# Design review: an antibody Fv against a cyanobacterial acyl carrier protein synthase

Two tryptophans, both held in helices, are the most distinctive residues in this site. Around them lie greasy leucines, isoleucines and phenylalanines, with charged residues of both signs close by. A binder here has to cover the oily surface and still answer the charges.

The target is holo-[acyl-carrier-protein] synthase from Cyanobacteriota, an enzyme that attaches the phosphopantetheine arm to acyl carrier protein. The binder is an antibody Fv. All structures and binding outcomes below are computed, from predicted interfaces; none has been measured.

Target sequence: MIIDIQRQIYQSLSKSQAQNLGVVGQGIYLVEIDKFQMLRNILGESFEQRCFTEGERGHSFSGTRRLQFFAGRWAAKEAVVKAMERSRIPENSWLEIEIPKKATGEPSVLLTGEVKTIAQQLGIKRWLLSISHTSSYAVASAIALSS

Starting binder, heavy then light chain: VH: QVQLQESGPGLVAPSQSLSITCTVSGFSDYNTLYNWVRQPPGKGLEWLGMISRIGIENYNSALKSRLSISKDNSKSQVFLKMNSLHTDDTARYYCARLYDLERAYWGQGTTVTVSS VL: DIVLTQSPASLSASVGETVTITCRASGNVDKSLAWYQQKQGKSPQLLVYYGSRLADGVPSRFSGSGSGTQYSLKINSLQPDDFGSYYCQHTVQVFTFGGGTKLEIK

Computed backbone of the complex, before any changes:
Amino acid sequence: MIIDIQRQIYQSLSKSQAQNLGVVGQGIYLVEIDKFQMLRNILGESFEQRCFTEGERGHSFSGTRRLQFFAGRWAAKEAVVKAMERSRIPENSWLEIEIPKKATGEPSVLLTGEVKTIAQQLGIKRWLLSISHTSSYAVASAIALSS
Amino acid sequence: QVQLQESGPGLVAPSQSLSITCTVSGFSDYNTLYNWVRQPPGKGLEWLGMISRIGIENYNSALKSRLSISKDNSKSQVFLKMNSLHTDDTARYYCARLYDLERAYWGQGTTVTVSS
Amino acid sequence: DIVLTQSPASLSASVGETVTITCRASGNVDKSLAWYQQKQGKSPQLLVYYGSRLADGVPSRFSGSGSGTQYSLKINSLQPDDFGSYYCQHTVQVFTFGGGTKLEIK
Repeated sequence: MIIDIQRQIYQSLSKSQAQNLGVVGQGIYLVEIDKFQMLRNILGESFEQRCFTEGERGHSFSGTRRLQFFAGRWAAKEAVVKAMERSRIPENSWLEIEIPKKATGEPSVLLTGEVKTIAQQLGIKRWLLSISHTSSYAVASAIALSS
Repeated sequence: QVQLQESGPGLVAPSQSLSITCTVSGFSDYNTLYNWVRQPPGKGLEWLGMISRIGIENYNSALKSRLSISKDNSKSQVFLKMNSLHTDDTARYYCARLYDLERAYWGQGTTVTVSS
Repeated sequence: DIVLTQSPASLSASVGETVTITCRASGNVDKSLAWYQQKQGKSPQLLVYYGSRLADGVPSRFSGSGSGTQYSLKINSLQPDDFGSYYCQHTVQVFTFGGGTKLEIK
């Protein structure tokens, strides 16, 4: 199911556009919301501070909506890491991968620090990012583009 | 495919420090939690502490002043250090990876005896 | 830290019987509670997580229940392989174990 979503996104690009855009990598990640909640409870406030930027934590959501929001951002960061290949990414890099909301409402990818340097070395110029959730899961798909 | 193996000193004198290494293999992600648990002879399980893959540590509050947990990602190792040993610290020491979905993974444990 | 009290400390039962082991927490653990089985000379194995969810590969004759501060593990139709020690554990920031219940063949 998740692999099918990424395949459909890639197949929707024309052959000429795909060749011109240059896909550097792609990743998809699924988060079980119950496990994510357990990890938040286990790790406490330190988890949010270590994994989410001040901008990401500044939202006014509470309860279930806050949990779903952070589960989605977690899935997105994991998808970004997969698209760049995990072995290249430092273990303490969660704050260097921010998933801000554009003025138009959709999520985007902002890289800083060492992760930004690695993305530049890979030739990554922009990202396509999608996040969705149900009551039980959050899923994100990330495509890194050279143009 | 996840495997954990403890390696420790066997015998340690009182007042000295204990160091145990857990060598891990298999799939892991940023959500992975590595735990240390001990079991004195004939007694129950006692949780000592944990370290997450992102470096967040929590400890058993009664033992926190004597414990340190760390890791070396380049060697796939997790470490337990306990200072100021007493004979009551004699136990089998386990490393374990807990709450990986519907699963938990345990090493076979290593016995540490604290005796003069 | 939240203290877990298991009862009974030991229990004798025959193959085919149904048994229940209880775990009481000194504070609300809100279903952040797990059950483990440990056979003599072996590492513990997860049976139940999040109060009532069965771990991968655990037979359906095992069941966990409870909420708040009171939790139970029920084993229907005991098999010879079920004898050993059982531990509850809460997972609220620290991972405290209960004192254990030894289940022996009658």

Binder residues carry the prefix H: or L:, and residues without a prefix belong to the target. Numbering runs straight through each chain, not by an antibody scheme.

In the starting model, H:Tyr30 lies against Trp74 and Trp94, while H:Leu33, H:Met50 and H:Ile56 cover the Leu39, Ile42 and Leu43 region. H:Asp100 pairs with Lys35, and L:Arg53 with Glu32 and Asp34. This is the first baseline. Each candidate below is one swap, or one pair of swaps, made on the baseline of the moment.

## 1. H:asparagine 31 to phenylalanine

H:Asn31, in CDR-H1, rests on target Leu39 and Trp74. The swap replaces a small polar side chain with a large aromatic one.

The candidate is predicted to associate about as readily as the baseline, which stays unchanged. H:Phe31 keeps both contacts and adds Phe36, and H:Arg53 gains a salt bridge with Glu91. However, H:Ser52 loses Leu43, and H:Ile54 and H:Ile56 both lose Phe47. The likely reading is that the added aromatic contact is offset by these losses.

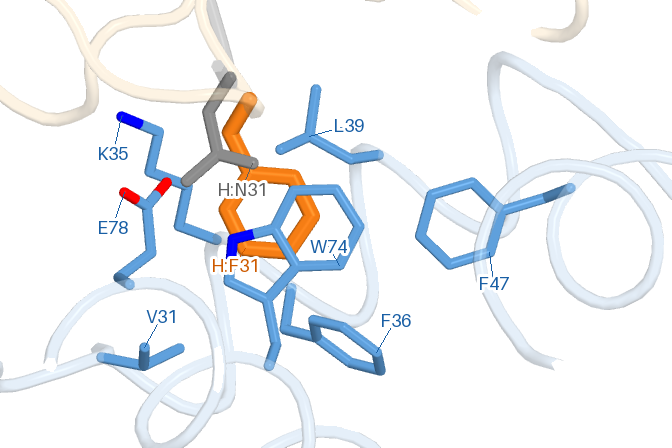
Close-up of H:asparagine 31 to phenylalanine, with the old side chain gray, the new one orange and target residues including Phe36, Leu39 and Trp74 blue. Only one of the repeated predictions is pictured each time, with dashes for its possible hydrogen bonds; the text counts only contacts that most of the models share.

## 2. H:aspartate 100 to asparagine

H:Asp100, in CDR-H3, forms a salt bridge with target Lys35. The swap keeps the size of the side chain but removes its negative charge.

The predicted change in binding is a large increase, and H:Asn100 joins the baseline. The new residue only grazes Glu32 and Lys35. H:Glu102 now makes the salt bridge with Lys35, H:Arg53 pairs with Glu91, and H:Leu101 reaches Ile42. One plausible reason is that losing a negative charge near Glu32 eases repulsion, while Lys35 still has an acidic partner.

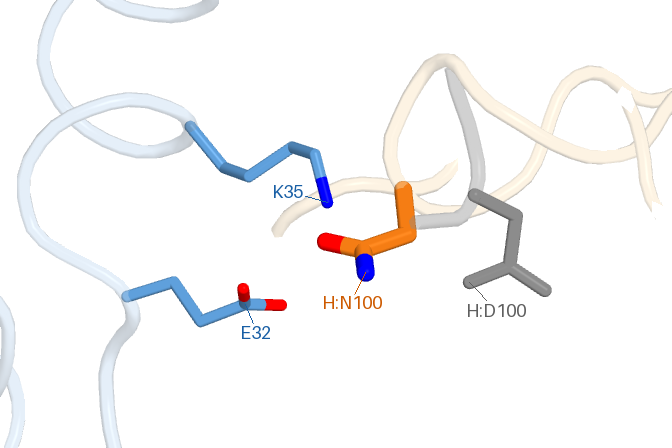
Close-up of H:aspartate 100 to asparagine, with target Glu32 and Lys35.

## 3. H:leucine 33 to tyrosine, with L:tyrosine 49 to histidine

H:Leu33, in CDR-H1, sits against target Leu39 and Ile42. L:Tyr49, a light-chain framework residue, has only a marginal contact with Lys35. Both change together.

Predicted binding falls far behind that of the baseline, so neither swap is kept. H:Tyr33 holds Leu39 and Ile42 and even adds Leu43, while L:His49 has no lasting contact with the target. The extra bulk and polarity of tyrosine may suit this oily spot poorly, but the pair does not show which swap does the damage.

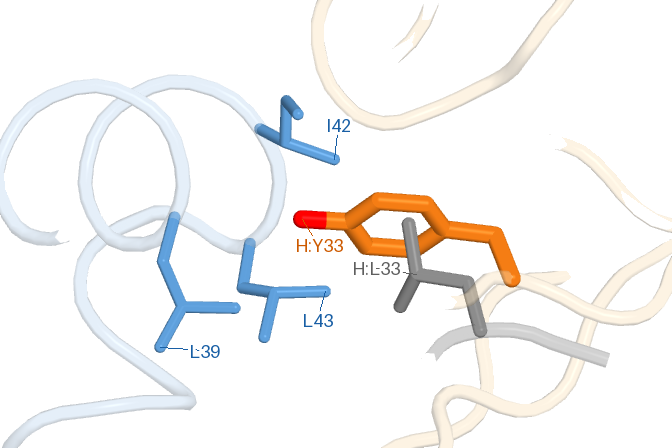
Close-up of H:leucine 33 to tyrosine, with target Leu39, Ile42 and Leu43.

## 4. H:tyrosine 30 to isoleucine

In the current baseline, H:Tyr30 in CDR-H1 contacts target Tyr29, Phe36, Leu39, Trp74 and Glu78. Isoleucine is smaller and has no ring or hydroxyl.

When this swap is modelled, the complex is essentially unaffected, and the tyrosine stays in the baseline. H:Ile30 keeps Leu39 and Trp74 and picks up Phe47. A greasy side chain may be enough to hold this spot, even with fewer contacts. The salt bridge from L:Arg53 to Asp34 also disappears, without a visible predicted cost.

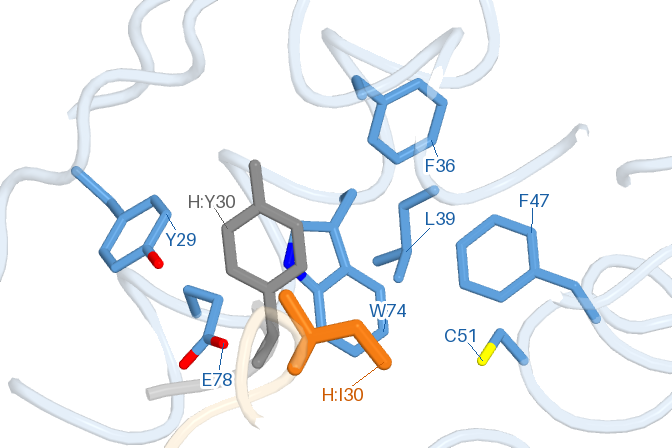
Close-up of H:tyrosine 30 to isoleucine, with target residues including Tyr29, Phe36, Leu39, Phe47 and Trp74.

## 5. H:serine 28 to threonine

H:Ser28 is in CDR-H1 but has no stable contact with the target. Threonine adds one methyl group and keeps the hydroxyl.

Were the binder to take on this swap, the expected result would be roughly no change in binding; the baseline stands. H:Thr28 does not reach the target either, which fits a small change made away from the contact surface.

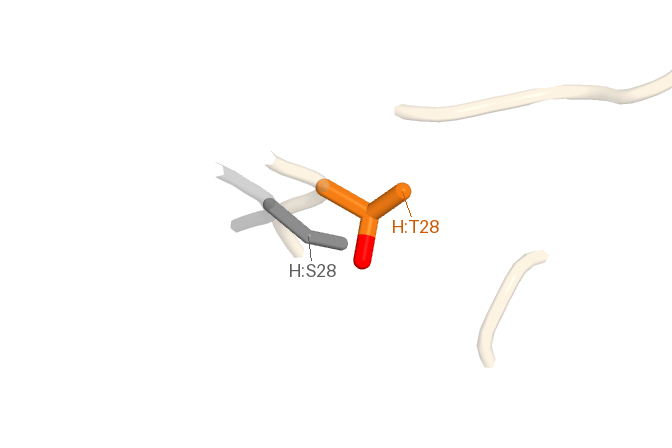
Close-up of H:serine 28 to threonine, where no target residue is close enough to be drawn.

## 6. H:leucine 33 to lysine

This candidate returns to H:Leu33 and its contacts with target Leu39 and Ile42. The swap puts a long, positively charged side chain in place of a greasy one.

The model is predicted to associate far less readily than the baseline, and the leucine is retained. The placement of H:Lys33 is too uncertain to assign it contacts. A charge set among hydrophobic residues is the likely problem, since it would have to give up water with little in return.

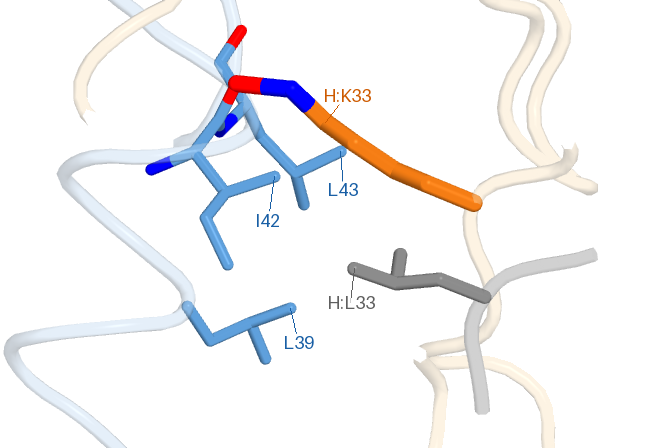
Close-up of H:leucine 33 to lysine, with target Leu39, Ile42 and Leu43.

## 7. H:isoleucine 56 to leucine

H:Ile56, in CDR-H2, lies across target Leu43, Ser46, Phe47 and Arg50. Leucine has the same number of atoms and is just as greasy, but branches at a different point.

The predicted change is a decrease in binding, so isoleucine stays. H:Leu56 touches the same four residues. H:Glu102 gains packing on Lys35, and L:Arg53 loses its salt bridge with Asp34. These contacts do not clearly explain the drop; a difference in side-chain shape is possible but not shown.

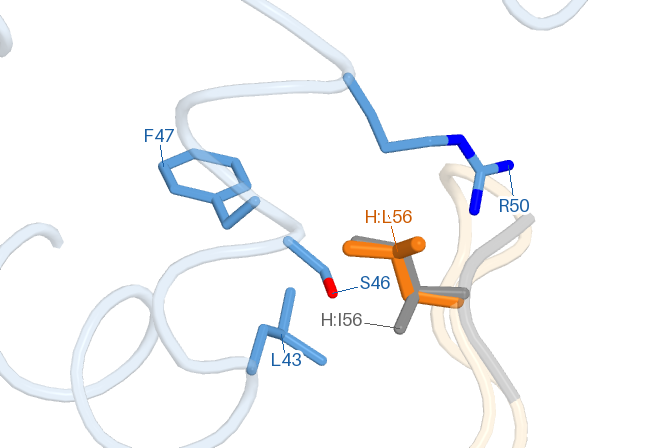
Close-up of H:isoleucine 56 to leucine, with target Leu43, Ser46, Phe47 and Arg50.

## 8. H:tyrosine 30 to alanine, with H:glycine 55 to lysine

H:Tyr30 again starts with its broad contact on Tyr29, Phe36, Leu39, Trp74 and Glu78. H:Gly55, in CDR-H2, uses its backbone to hydrogen-bond target Arg50. The first swap strips a side chain down to a methyl group; the second adds a long, charged one.

Predicted binding trails that of the baseline, which does not change. H:Ala30 keeps only Trp74 and Trp94 within reach, and H:Lys55 merely brushes Arg50. Lost aromatic surface and a positive charge near Arg50 are both plausible causes, and the pair cannot separate them.

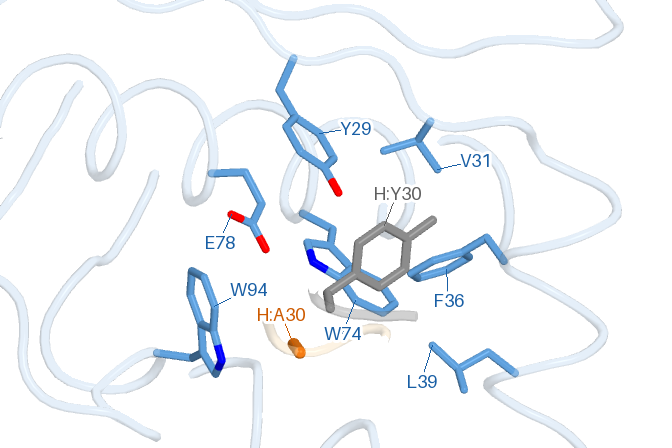
Close-up of H:tyrosine 30 to alanine, with target residues including Tyr29, Phe36, Leu39, Trp74 and Trp94.

## 9. H:glutamate 102 to methionine, with L:phenylalanine 95 to tyrosine

H:Glu102, in CDR-H3, forms a salt bridge with target Lys35 while lying near the like-charged Glu32. L:Phe95, in CDR-L3, packs against Ile42. One swap removes a charge; the other adds a hydroxyl.

When the pair is modelled, the complex is strongly destabilized, and both original residues remain. H:Met102 has only slight contact with Lys35, whereas L:Tyr95 still covers Ile42. H:Tyr99 gains Met38, Leu39 and Ile42, but H:Leu101 loses Ile42. The lost salt bridge is a likely contributor, though not an isolated one.

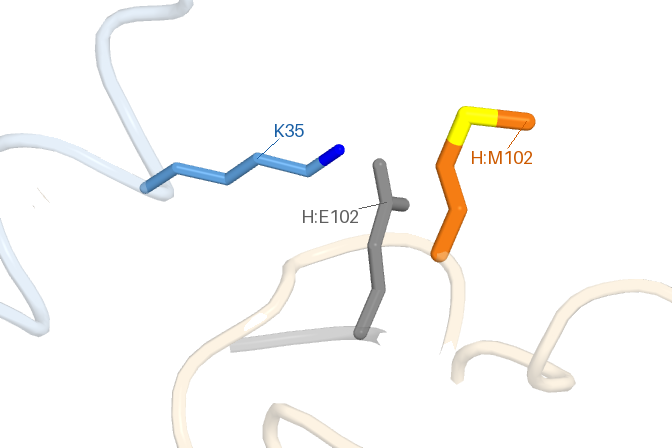
Close-up of H:glutamate 102 to methionine, with target Lys35.

## 10. H:arginine 53 to histidine

H:Arg53, in CDR-H2, pairs with target Glu91 despite also lying near the positive Arg86. Histidine is shorter and usually carries little charge.

Were the binder to take on this swap, the expected result would be a loss of binding, so arginine stays in the baseline. H:His53 makes no lasting contact with the target. The simplest inference is that losing the salt bridge with Glu91 costs more than relief from Arg86 returns.

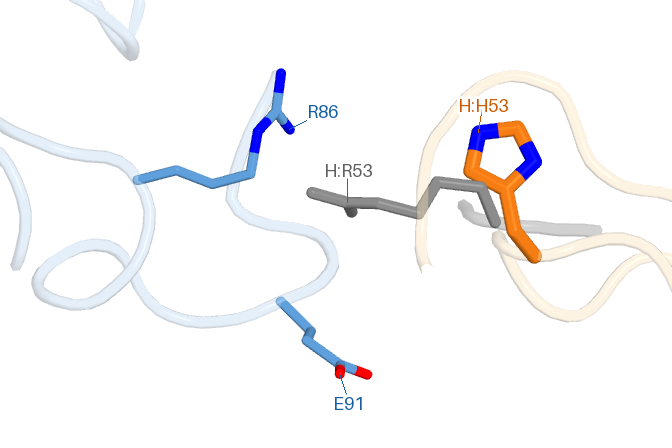
Close-up of H:arginine 53 to histidine, with target Arg86 and Glu91.

## 11. L:serine 32 to tyrosine, with L:glycine 51 to alanine

L:Ser32, in CDR-L1, and L:Gly51, in CDR-L2, both lack a stable contact with the target. The first swap adds a large aromatic side chain, the second a single methyl group.

This candidate is predicted to associate more readily than the baseline, and both swaps are carried forward. L:Tyr32 now packs on Met38, Asn41 and Ile42 and hydrogen-bonds Asn41, while L:Ala51 still touches nothing. L:Tyr49 also packs on Lys35. The new aromatic contacts may help, but the gain belongs to the pair, and other contacts shift too.

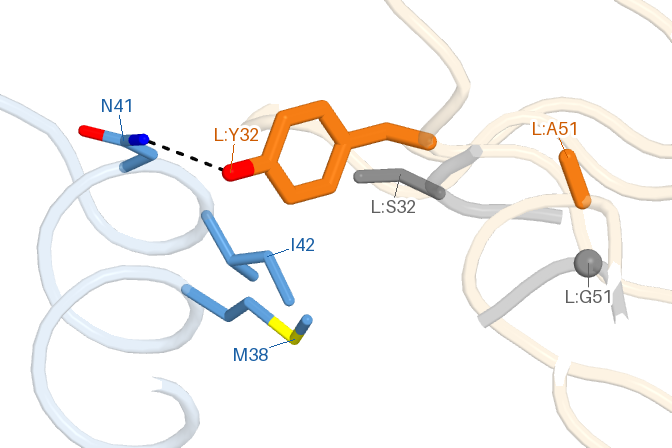
Close-up of L:serine 32 to tyrosine and L:glycine 51 to alanine, with target Met38, Asn41 and Ile42.

## 12. L:tyrosine 50 to aspartate, with L:phenylalanine 95 to tyrosine

L:Tyr50, in CDR-L2, packs on target Met38, and L:Phe95 on Ile42. The swaps put a small acid in the first place and a hydroxylated ring in the second.

The predicted change is a large decrease in binding, and neither swap is kept. L:Asp50 barely reaches Met38, while L:Tyr95 retains Ile42. H:Leu33 loses Leu39 and H:Met50 loses Leu43. Replacing an aromatic ring with a charge beside a greasy methionine is a likely cost, though the swaps are not tested apart.

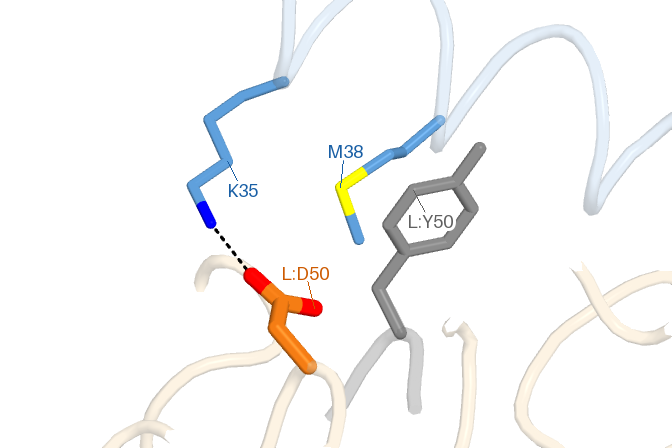
Close-up of L:tyrosine 50 to aspartate, with target Lys35 and Met38.

## 13. H:tyrosine 34 to valine, with L:tyrosine 32 to arginine

H:Tyr34 is in CDR-H1 but makes no stable target contact. L:Tyr32 packs on Met38, Asn41 and Ile42 and hydrogen-bonds Asn41. Both tyrosines are replaced at once.

Predicted binding trails far behind that of the baseline, which keeps both. H:Val34 remains out of contact, and L:Arg32 only skims Asn41. H:Gly55 also loses its backbone hydrogen bond to Arg50. The contacts do not settle which swap is responsible.

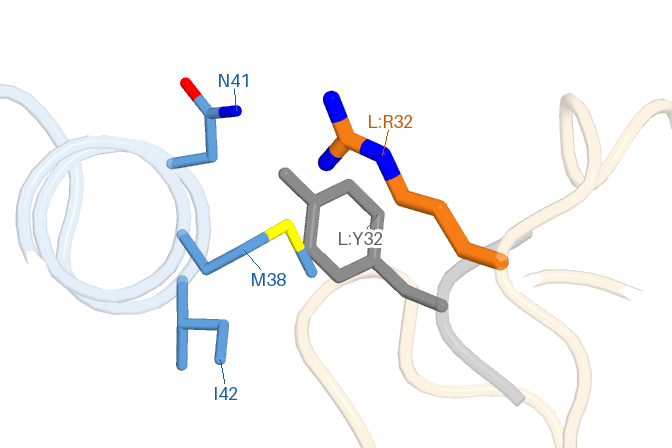
Close-up of L:tyrosine 32 to arginine, with target Met38, Asn41 and Ile42.

## 14. L:valine 29 to isoleucine

L:Val29, in CDR-L1, has no stable contact with the target. Isoleucine is equally greasy and one carbon larger.

When this swap is modelled, the complex is more or less unaffected, and valine stays. L:Ile29 does not touch the target either, so a near-neutral prediction is unsurprising.

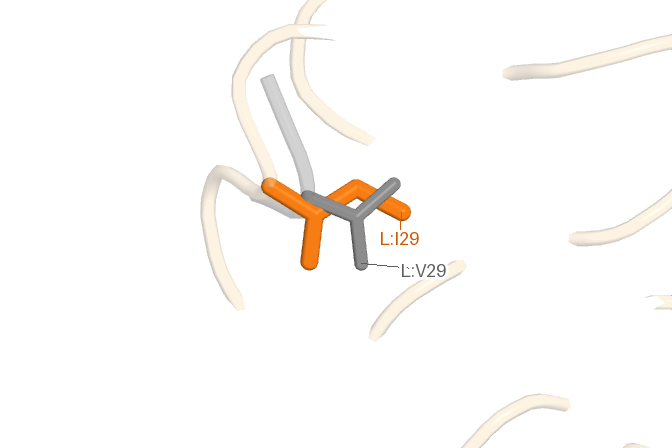
Close-up of L:valine 29 to isoleucine, where no target residue is close enough to be drawn.

## 15. H:serine 52 to glycine

H:Ser52, in CDR-H2, packs on target Leu43. Glycine removes the side chain altogether.

Were the binder to take on this swap, the expected result would be a loss of binding, so serine remains. H:Gly52 has no lasting target contact, and H:Asp29 loses both its hydrogen bond to Tyr29 and its packing there. Even a small side chain seems to be useful here, probably through its contact with Leu43.

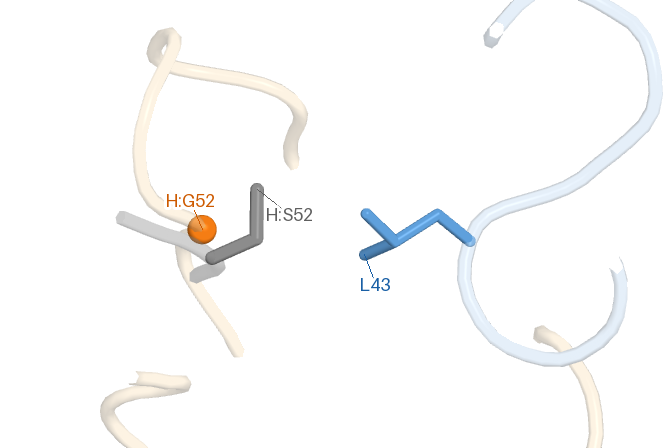
Close-up of H:serine 52 to glycine, with target Leu43.

## 16. H:serine 28 to threonine, with H:tyrosine 99 to aspartate

Neither H:Ser28 in CDR-H1 nor H:Tyr99 in CDR-H3 has a stable target contact in this baseline. The second swap is the more drastic, trading an aromatic ring for a negative charge.

The candidate is predicted to associate about as readily as the baseline, which is unchanged. Both new residues stay out of contact, and H:Asn100 gains a hydrogen bond to Glu32. The lack of direct contact before and after fits the small predicted effect.

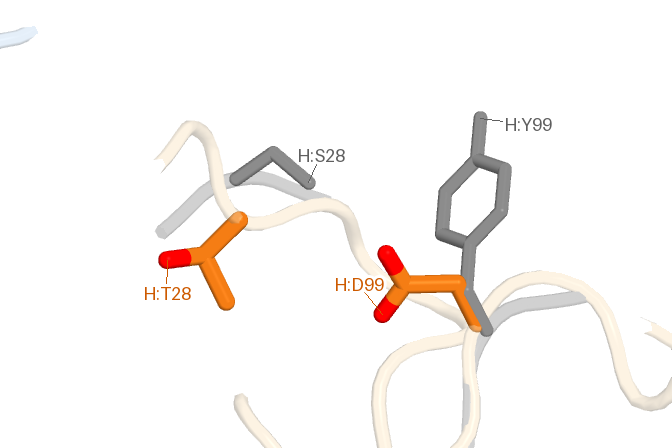
Close-up of H:serine 28 to threonine and H:tyrosine 99 to aspartate, where no target residue is close enough to be drawn.

## 17. L:tyrosine 32 to arginine, with L:valine 92 to glycine

L:Tyr32 again begins with Met38, Asn41 and Ile42. L:Val92, in CDR-L3, lightly touches Asn41 and Ile42. Both lose greasy surface in this pair.

The predicted change in binding is close to none, and the baseline keeps both residues. L:Arg32 and L:Gly92 have only faint contacts. H:Leu33 regains Ile42 and H:Asn58 regains its hydrogen bond to the Ile42 backbone, but H:Lys71 loses its salt bridge with Glu91. Contacts gained elsewhere may compensate, so L:Tyr32 does not look indispensable.

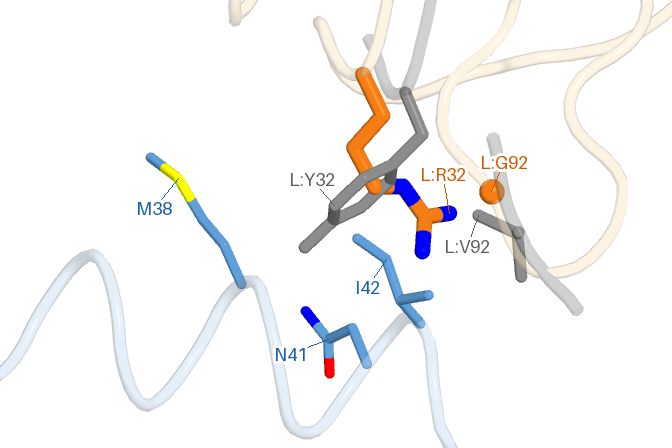
Close-up of L:tyrosine 32 to arginine and L:valine 92 to glycine, with target Met38, Asn41 and Ile42.

## The best design

The overall best is the baseline set by candidate 11. It carries H:Asn100, L:Tyr32 and L:Ala51, and its predicted binding is far better than that of the starting design.

Final binder, heavy then light chain: VH: QVQLQESGPGLVAPSQSLSITCTVSGFSDYNTLYNWVRQPPGKGLEWLGMISRIGIENYNSALKSRLSISKDNSKSQVFLKMNSLHTDDTARYYCARLYNLERAYWGQGTTVTVSS VL: DIVLTQSPASLSASVGETVTITCRASGNVDKYLAWYQQKQGKSPQLLVYYASRLADGVPSRFSGSGSGTQYSLKINSLQPDDFGSYYCQHTVQVFTFGGGTKLEIK

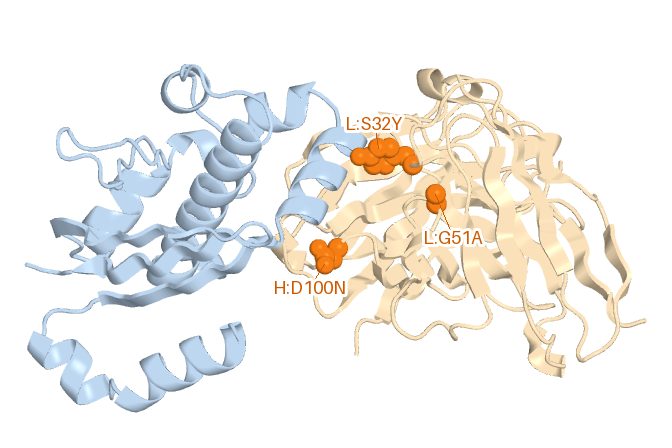
The whole final complex, with the target pale blue, the binder pale orange and the side chains that differ from the start shown as orange spheres.

## What this target wants from a binder

The predictions favor a greasy center. H:Leu33 should stay a leucine over Leu39 and its neighbors: lysine alone is strongly unfavorable there, and tyrosine fails in a pair. H:Ile56 is preferred to leucine even though the contacts match, and H:Ser52 to glycine. Position H:30 is more forgiving, accepting isoleucine as well as tyrosine; alanine is doubtful, having been tried only alongside H:Gly55Lys.

Charge needs careful placement. Near Lys35 and Glu32, the predictions favor neutral H:Asn100 over aspartate, with H:Glu102 left to pair with Lys35. Removing that glutamate coincides with a large loss, but only in a pair. H:Arg53 is worth keeping for Glu91.

On the light chain, an aromatic L:Tyr50 over Met38 looks preferable to an acid, though L:Phe95Tyr accompanies that evidence and its own effect is unknown. L:Tyr32 arrives with an improvement, yet arginine there is tolerated in one pair and not in another. That contrast casts suspicion on H:Tyr34Val and suggests leaving H:Tyr34 alone, despite its lack of target contact. Swaps at H:Ser28, L:Val29 and H:Tyr99, all out of contact when tried, offer little predicted gain.